# Shaping a minibinder against an NTP-PPase-like protein

Target, an NTP-PPase-like protein: MCKTTDIIDTRLWQKLSARIHKASVSKGFWDEDHPLNHCIMLVVCELCEAIDADRKGRYAKKIVAIDQLYDHAFPIVYETHIKGSVEEELADTAMRLLDIIARMGWVIDDIVRPSCVSFSNYGSFPLLCYSITEDLVCREFGDRYAVLWAFYKVLAIAYQYDIDLLEYIELKMRYNKHRPKLHGRRY

Starting minibinder, 66 residues: MTPAERNRAEQRELRKLIAFARHLIRFFSRALRRTSDREVRRINRENIRFYRHLLRKAQRRLRALQ

A model of the two together, with the target as the first chain:
Amino acid sequence: MCKTTDIIDTRLWQKLSARIHKASVSKGFWDEDHPLNHCIMLVVCELCEAIDADRKGRYAKKIVAIDQLYDHAFPIVYETHIKGSVEEELADTAMRLLDIIARMGWVIDDIVRPSCVSFSNYGSFPLLCYSITEDLVCREFGDRYAVLWAFYKVLAIAYQYDIDLLEYIELKMRYNKHRPKLHGRRY
Amino acid sequence: MTPAERNRAEQRELRKLIAFARHLIRFFSRALRRTSDREVRRINRENIRFYRHLLRKAQRRLRALQ
Repeated sequence: MCKTTDIIDTRLWQKLSARIHKASVSKGFWDEDHPLNHCIMLVVCELCEAIDADRKGRYAKKIVAIDQLYDHAFPIVYETHIKGSVEEELADTAMRLLDIIARMGWVIDDIVRPSCVSFSNYGSFPLLCYSITEDLVCREFGDRYAVLWAFYKVLAIAYQYDIDLLEYIELKMRYNKHRPKLHGRRY
Repeated sequence: MTPAERNRAEQRELRKLIAFARHLIRFFSRALRRTSDREVRRINRENIRFYRHLLRKAQRRLRALQ
């Protein structure tokens, strides 16, 4: 259980952002540049998927030693127990934000200080997602701060829901290695 | 980059920081009003103080560049 004063490990997240972006490029997602609004709408799609999972009670089942499974077994276990869960959709949301951060060359610093307890009792899960969506669409304080603040809110939601977001991001990255270019989609 | 171009660029970044700090002060102020939890209220007050300090620093620096 995280303490209310936990400080984000900016070096860890900066390195992970770069890894996510490299993987995204290798899968063709940046063969064309995309306007920021295009990327933002794909983030909003992930938030909507997270809301749908939450309203259906679809939370991932803890799988002991899933990270140690052989490559032929891992996707099956992932699809059975993690796919479509709140944990996965929040990881997807975070990964898209981190991809944008790396693409734009933005530094993750500690001026944006998430306090997970600050969001406790703030609102329902859809209202938390609405708050993120509003910031990302309006961006009245500039693109960098809007995307960074949205990312920290996703971390805070994960904390509030007792979700190890880093774990699910790493599992999703492994799952994506097996997927075709563009993950079989048009974009 | 000329000194004048660097100055204008810094001014633009400071205005974004000022807008961000104002947004967060409003955000945490609303959050403070929505909870009676003593610890959550304490943390929200601390966040408001932090961003007020950041706002004042950014405003002072911006004035110095004008």

The site combines helices and loops. The target's helices present the aromatic side chains of Tyr122, Tyr145 and Trp149, while its loops supply Ile111, Val112, Val117, Glu140 and Phe141. Binder helix 1 lies across the aromatic surface, and helix 2 meets the target's N-terminus and the stretch beginning at Ile111.

Every structure and binding outcome here is a computational prediction, and none comes from an assay. Each mutant is made from and compared with the current lead, the best design so far, which at first is the starting minibinder.

## Nonpolar positions on the two helices

What does Ile43→Val do on binder helix 2? Computed binding stays about the same, so isoleucine remains. Ile43 rests against target Thr4, whereas valine, one carbon shorter, only grazes target Ser115, Val117 and Ser118. The Thr4 contact therefore seems to contribute little.

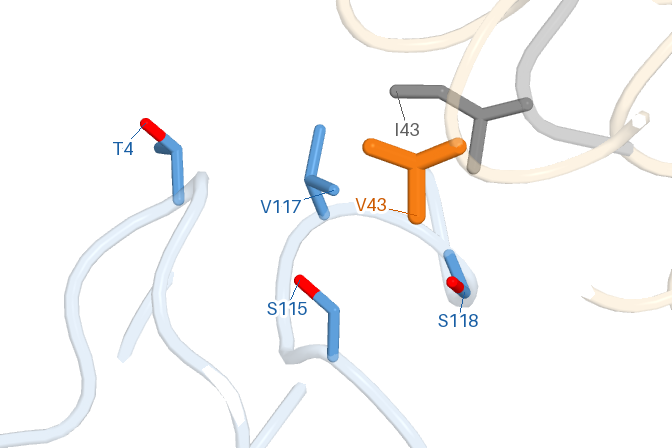
Binder Ile43→Val, with the old side chain in gray, the new one in orange, and target Thr4, Ser115, Val117 and Ser118 in blue. Only one of the repeated predictions is pictured each time, with dashes for its possible hydrogen bonds; the text goes by what most predictions agree on, which may be fewer bonds.

How does a larger ring, Phe20→Trp, fare on helix 1? Predicted binding is much weaker, and the mutant is dropped. Phe20 nestles among target Val112, Phe141, Tyr145 and Trp149, but with tryptophan the binder cannot be placed reliably. This hydrophobic pocket may be too tight for the bulkier indole.

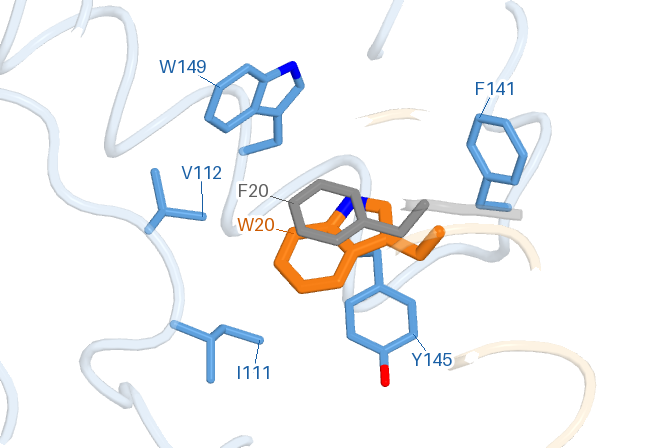
Binder Phe20→Trp with target Ile111, Val112, Phe141, Tyr145 and Trp149.

What follows from Leu17→Asn, one turn earlier? Computed binding goes down sharply, so leucine stays. Leu17 lies against target Tyr145, while the mutant has no dependable bound structure. A polar amide is probably a poor substitute for a branched hydrocarbon beside that ring.

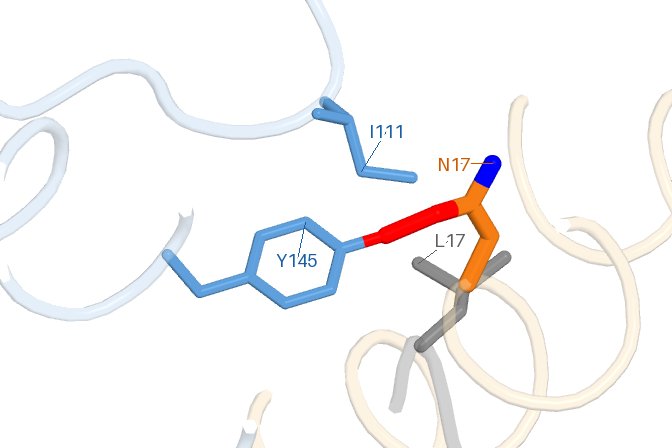
Binder Leu17→Asn with target Ile111 and Tyr145.

## The middle and far end of helix 1

Does adding a hydroxyl through Ala31→Ser matter? Predicted binding is essentially unchanged, and the current lead stands. Ala31 brushes target Ser118, and serine finds no lasting partner. Binder Arg26 also loses its salt bridge to target Glu140, and binder Phe27 leaves target Lys153, suggesting that neither contact is essential.

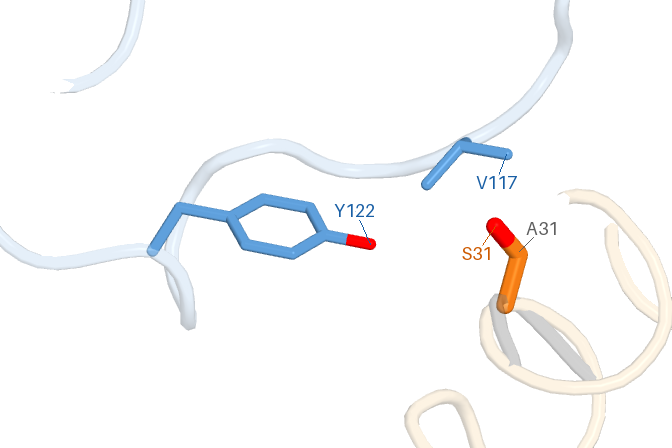
Binder Ala31→Ser with target Val117 and Tyr122, the old binder overlaid on the new pose.

What about His23→Val, in the middle of the helix? It is computed to be strongly unfavorable and is discarded. His23 leans on target Phe141, but the valine mutant yields no trustworthy complex. Valine lacks the flat ring, reach and hydrogen-bonding ability of histidine, and any of these could matter.

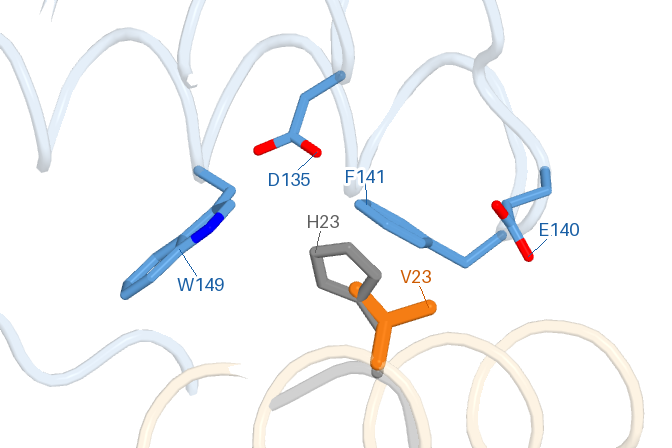
Binder His23→Val overlaid on the earlier design's pose, with target Asp135, Glu140, Phe141 and Trp149.

What happens when Arg34→Leu removes a charge near the helix's end? Computed binding holds level, and arginine is retained. Either side chain sits against target Tyr122, so that contact apparently needs no charge. Elsewhere, binder Lys16 picks up target Phe141, while binder Phe27 parts from target Lys153.

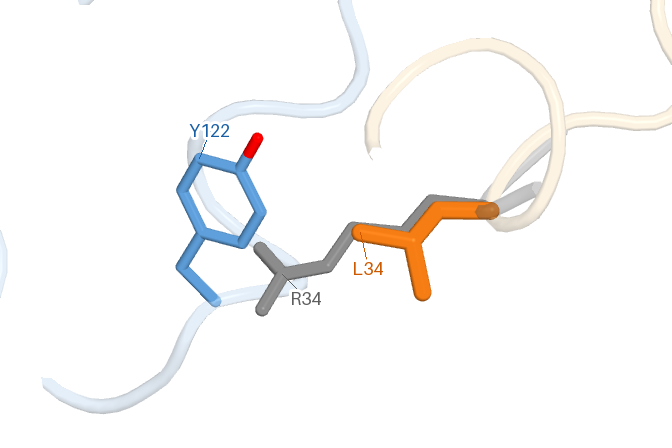
Binder Arg34→Leu with target Tyr122, the old binder overlaid on the new pose.

## Around target Ser115 and Tyr145

How does Asn47→Asp on helix 2 compare? Predicted binding is weaker, so asparagine stays. Asn47 has no persistent target contact, whereas aspartate forms a hydrogen bond to target Ser115. Binder Phe27 again loses target Lys153. Partly shielding a new charge from water may cost more than the hydrogen bond returns.

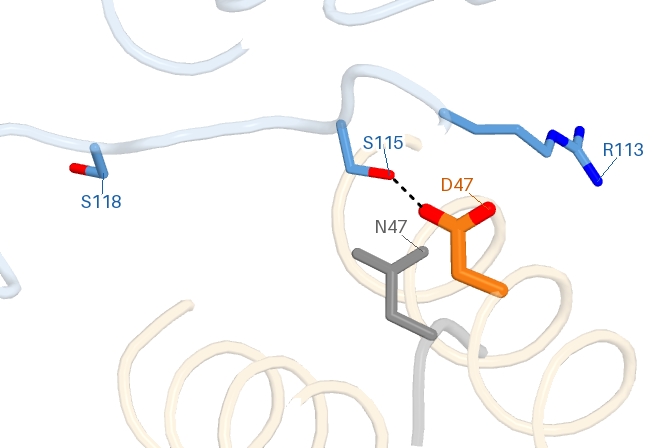
Binder Asn47→Asp with target Arg113, Ser115 and Ser118.

Back on helix 1, what does Leu17→Ala do? Computed binding goes down a long way, and the mutation is not kept. Alanine still touches target Tyr145, and binder Lys16 gains target Phe141, so the contacts alone do not explain the loss. Together with the asparagine result, it suggests that position 17 needs both nonpolar character and bulk.

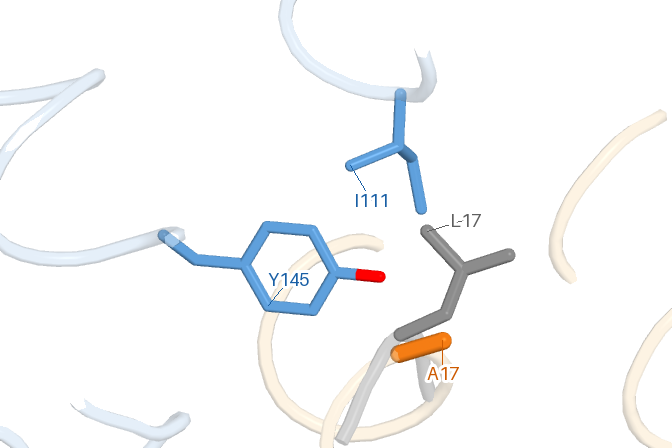
Binder Leu17→Ala with target Ile111 and Tyr145.

## The Trp149 patch and the Ile111 loop

What is the effect of Phe27→Leu on helix 1? Predicted binding is far weaker, and phenylalanine remains. Its ring fits among target Phe119, Tyr122, Trp149 and Lys153, while the leucine mutant has no reliable placement. Hydrophobicity alone seems insufficient where a broad, flat ring can meet other aromatics.

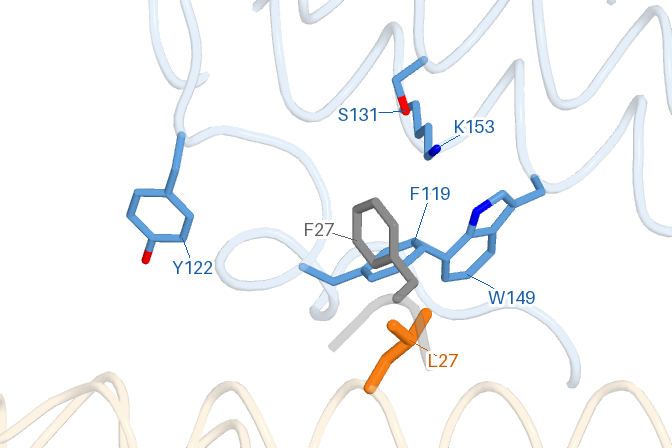
Binder Phe27→Leu with target Phe119, Tyr122, Ser131, Trp149 and Lys153.

How does helix 2 take Leu54→Arg? Computed binding hardly moves, leaving the current lead in place. Leucine only skims target Ile111, and arginine skims both Asp110 and Ile111 without forming a salt bridge. Binder Tyr51 settles against target Ile111, and binder Phe27 loses target Lys153. Position 54 may be peripheral enough to tolerate a charge.

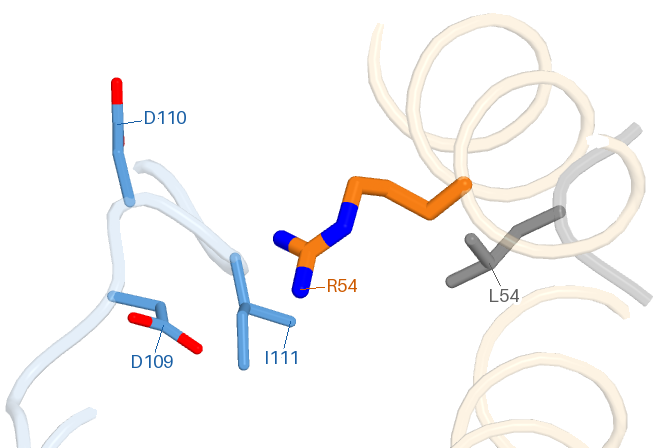
Binder Leu54→Arg with target Asp109, Asp110 and Ile111.

And a positive charge on helix 1, through Phe27→Lys? This is computed to be highly unfavorable and is set aside. The ring that meets target Phe119, Tyr122 and Trp149 is gone, and no credible complex emerges. Repulsion from target Lys153 could contribute, but the leucine result points to loss of the ring as the shared cause.

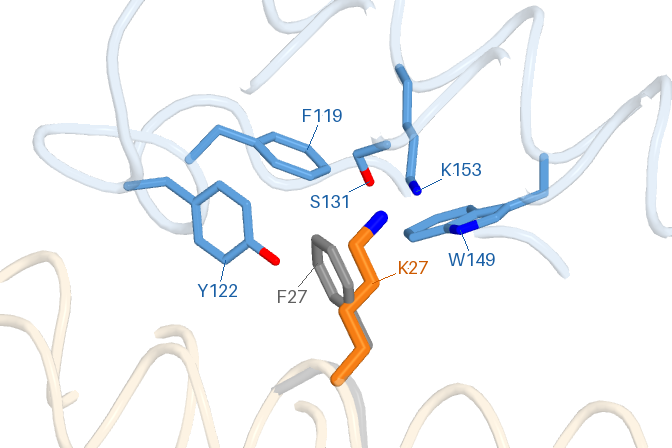
Binder Phe27→Lys overlaid on the earlier design's pose, with target Phe119, Tyr122, Trp149 and Lys153.

What comes of enlarging a helix 1 side chain with Ala21→Leu? Computed binding goes up, and this mutant becomes the current lead. Alanine has no regular target partner, while leucine just reaches target Ile111. Binder His23 gains packing and a hydrogen bond with target Trp149, and binder Tyr51 closes onto target Ile111, although binder Phe27 loses target Lys153. The benefit may come from better seating of the whole interface.

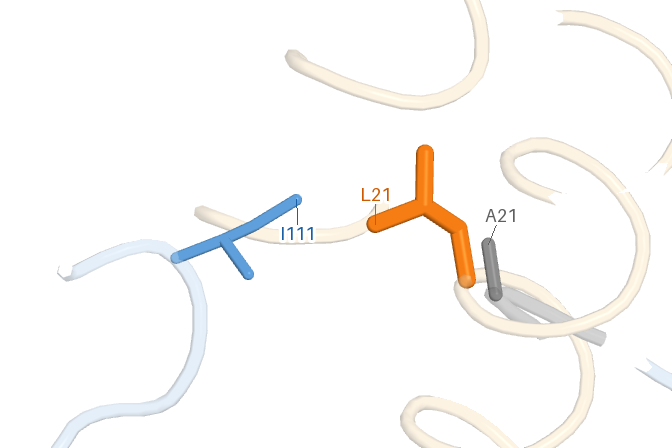
Binder Ala21→Leu with target Ile111.

With Leu21 in place, how does the neighboring Phe20→Leu fare? Predicted binding is much weaker, so Phe20 stays. The ring fills the space among target Val112, Phe141, Tyr145 and Trp149, and without it the binder's position is uncertain. Since tryptophan also does poorly, the pocket appears selective for phenylalanine's size and shape.

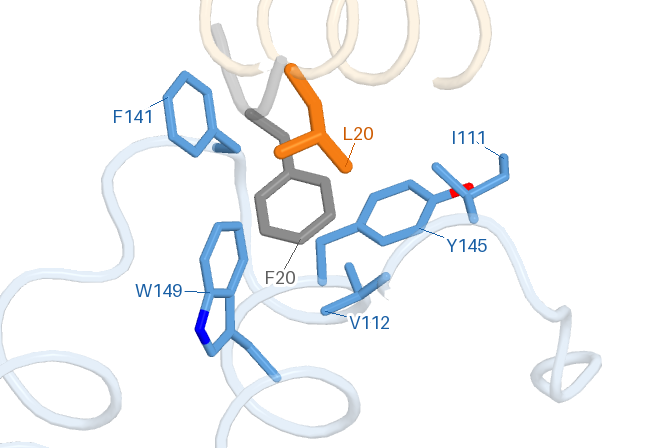
Binder Phe20→Leu with target Ile111, Val112, Phe141, Tyr145 and Trp149.

## The target's Phe141 loop

What does Lys16→Ser change, earlier along helix 1? Predicted binding is stronger, and serine joins Leu21 in the current lead. Lysine lies against target Gly142, whereas serine makes a hydrogen bond to the backbone of target Phe141. A short hydroxyl side chain plausibly suits this close approach, even though binder Arg34 loses touch with target Tyr122.

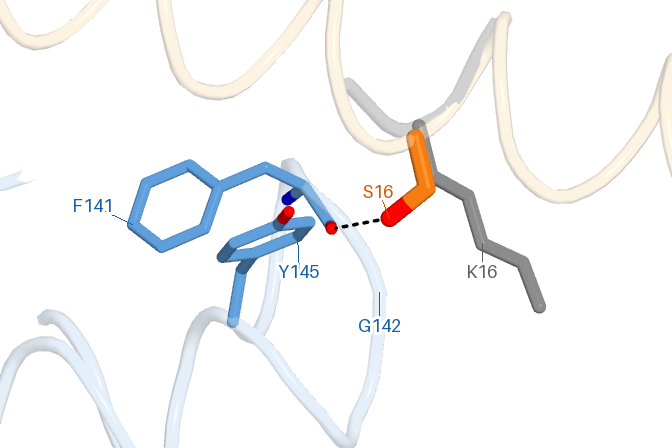
Binder Lys16→Ser with target Phe141, Gly142 and Tyr145.

## Along binder helix 2

How does introducing an acid with Asn44→Asp turn out? It is computed to be favorable and is carried forward. Neither side chain holds a consistent target contact, but binder Asn47 gains a hydrogen bond to the backbone of target Cys116. The effect may be indirect, perhaps a small repositioning of helix 2. The same substitution is unfavorable at position 47, so location matters as much as chemistry.

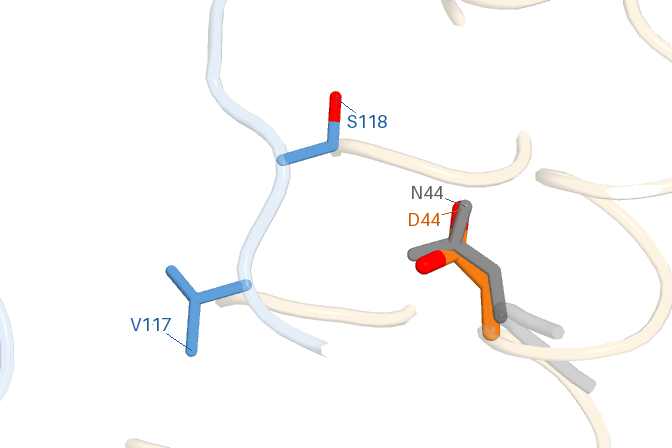
Binder Asn44→Asp with target Val117 and Ser118.

What does the extra hydroxyl of Phe50→Tyr do? Predicted binding is about equal, and phenylalanine is kept. In the current lead Phe50 rests on target Met1, as does tyrosine in the mutant, while binder Leu54 slips off target Ile111. The hydroxyl seems to add nothing useful.

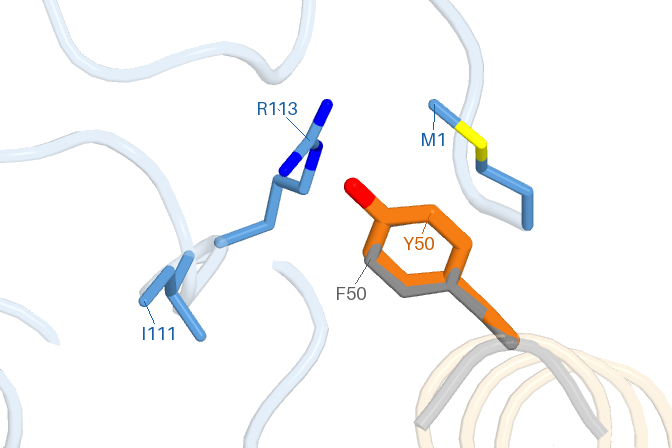
Binder Phe50→Tyr with target Met1, Ile111 and Arg113.

What about a more flexible side chain, Leu54→Met? Computed binding is much the same, so leucine remains. Both residues press against target Ile111, and binder Phe20 also reaches it in the mutant. As with arginine earlier, position 54 appears tolerant.

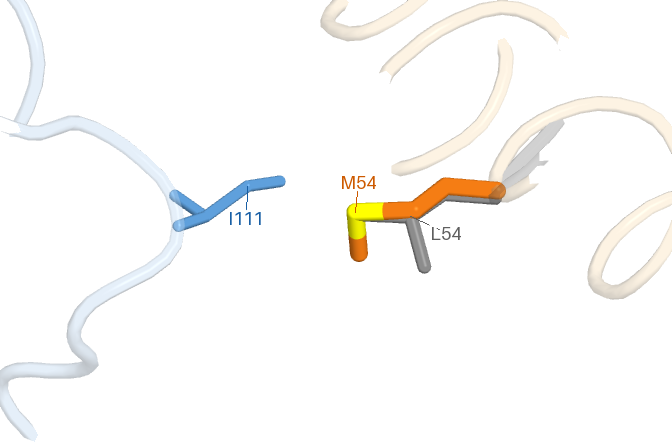
Binder Leu54→Met with target Ile111.

## The whole interface

The best design overall carries Lys16→Ser + Ala21→Leu + Asn44→Asp. Its predicted binding is much stronger than that of the starting minibinder, and its interface is modelled with confidence.

Final sequence: MTPAERNRAEQRELRSLIAFLRHLIRFFSRALRRTSDREVRRIDRENIRFYRHLLRKAQRRLRALQ

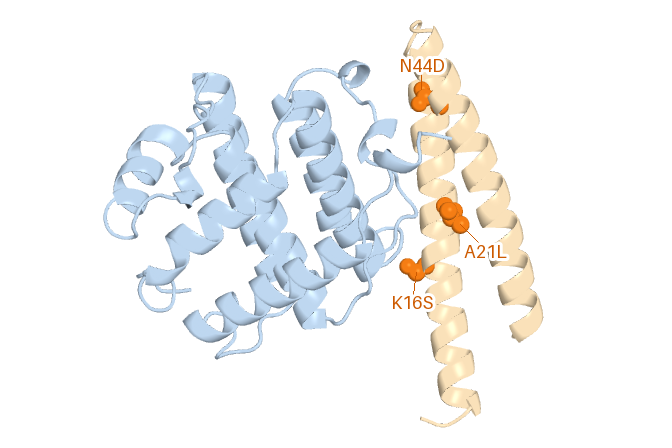
The whole final complex, with the target in pale blue, the binder in pale orange, and binder Ser16, Leu21 and Asp44 as orange spheres.

The predictions favor a binder whose helix 1 closely matches the target's aromatic surface. Binder position 17 needs a sizeable nonpolar side chain against target Tyr145. Positions 20 and 27 favor phenylalanine around target Trp149, and position 23 favors histidine, which can both pack and hydrogen-bond there.

Around this core, the predictions favor serine at binder position 16 beside the target's Phe141 backbone, leucine at 21 against target Ile111, and aspartate at 44. Neutral binder Asn47 bonds to the backbone of target Cys116. Binder positions 31, 34, 43, 50 and 54 accept the substitutions tried with little computed effect.

The changes to avoid, by these predictions, are resizing Phe20, removing the ring at 23 or 27, making position 17 small or polar, and placing aspartate at 47.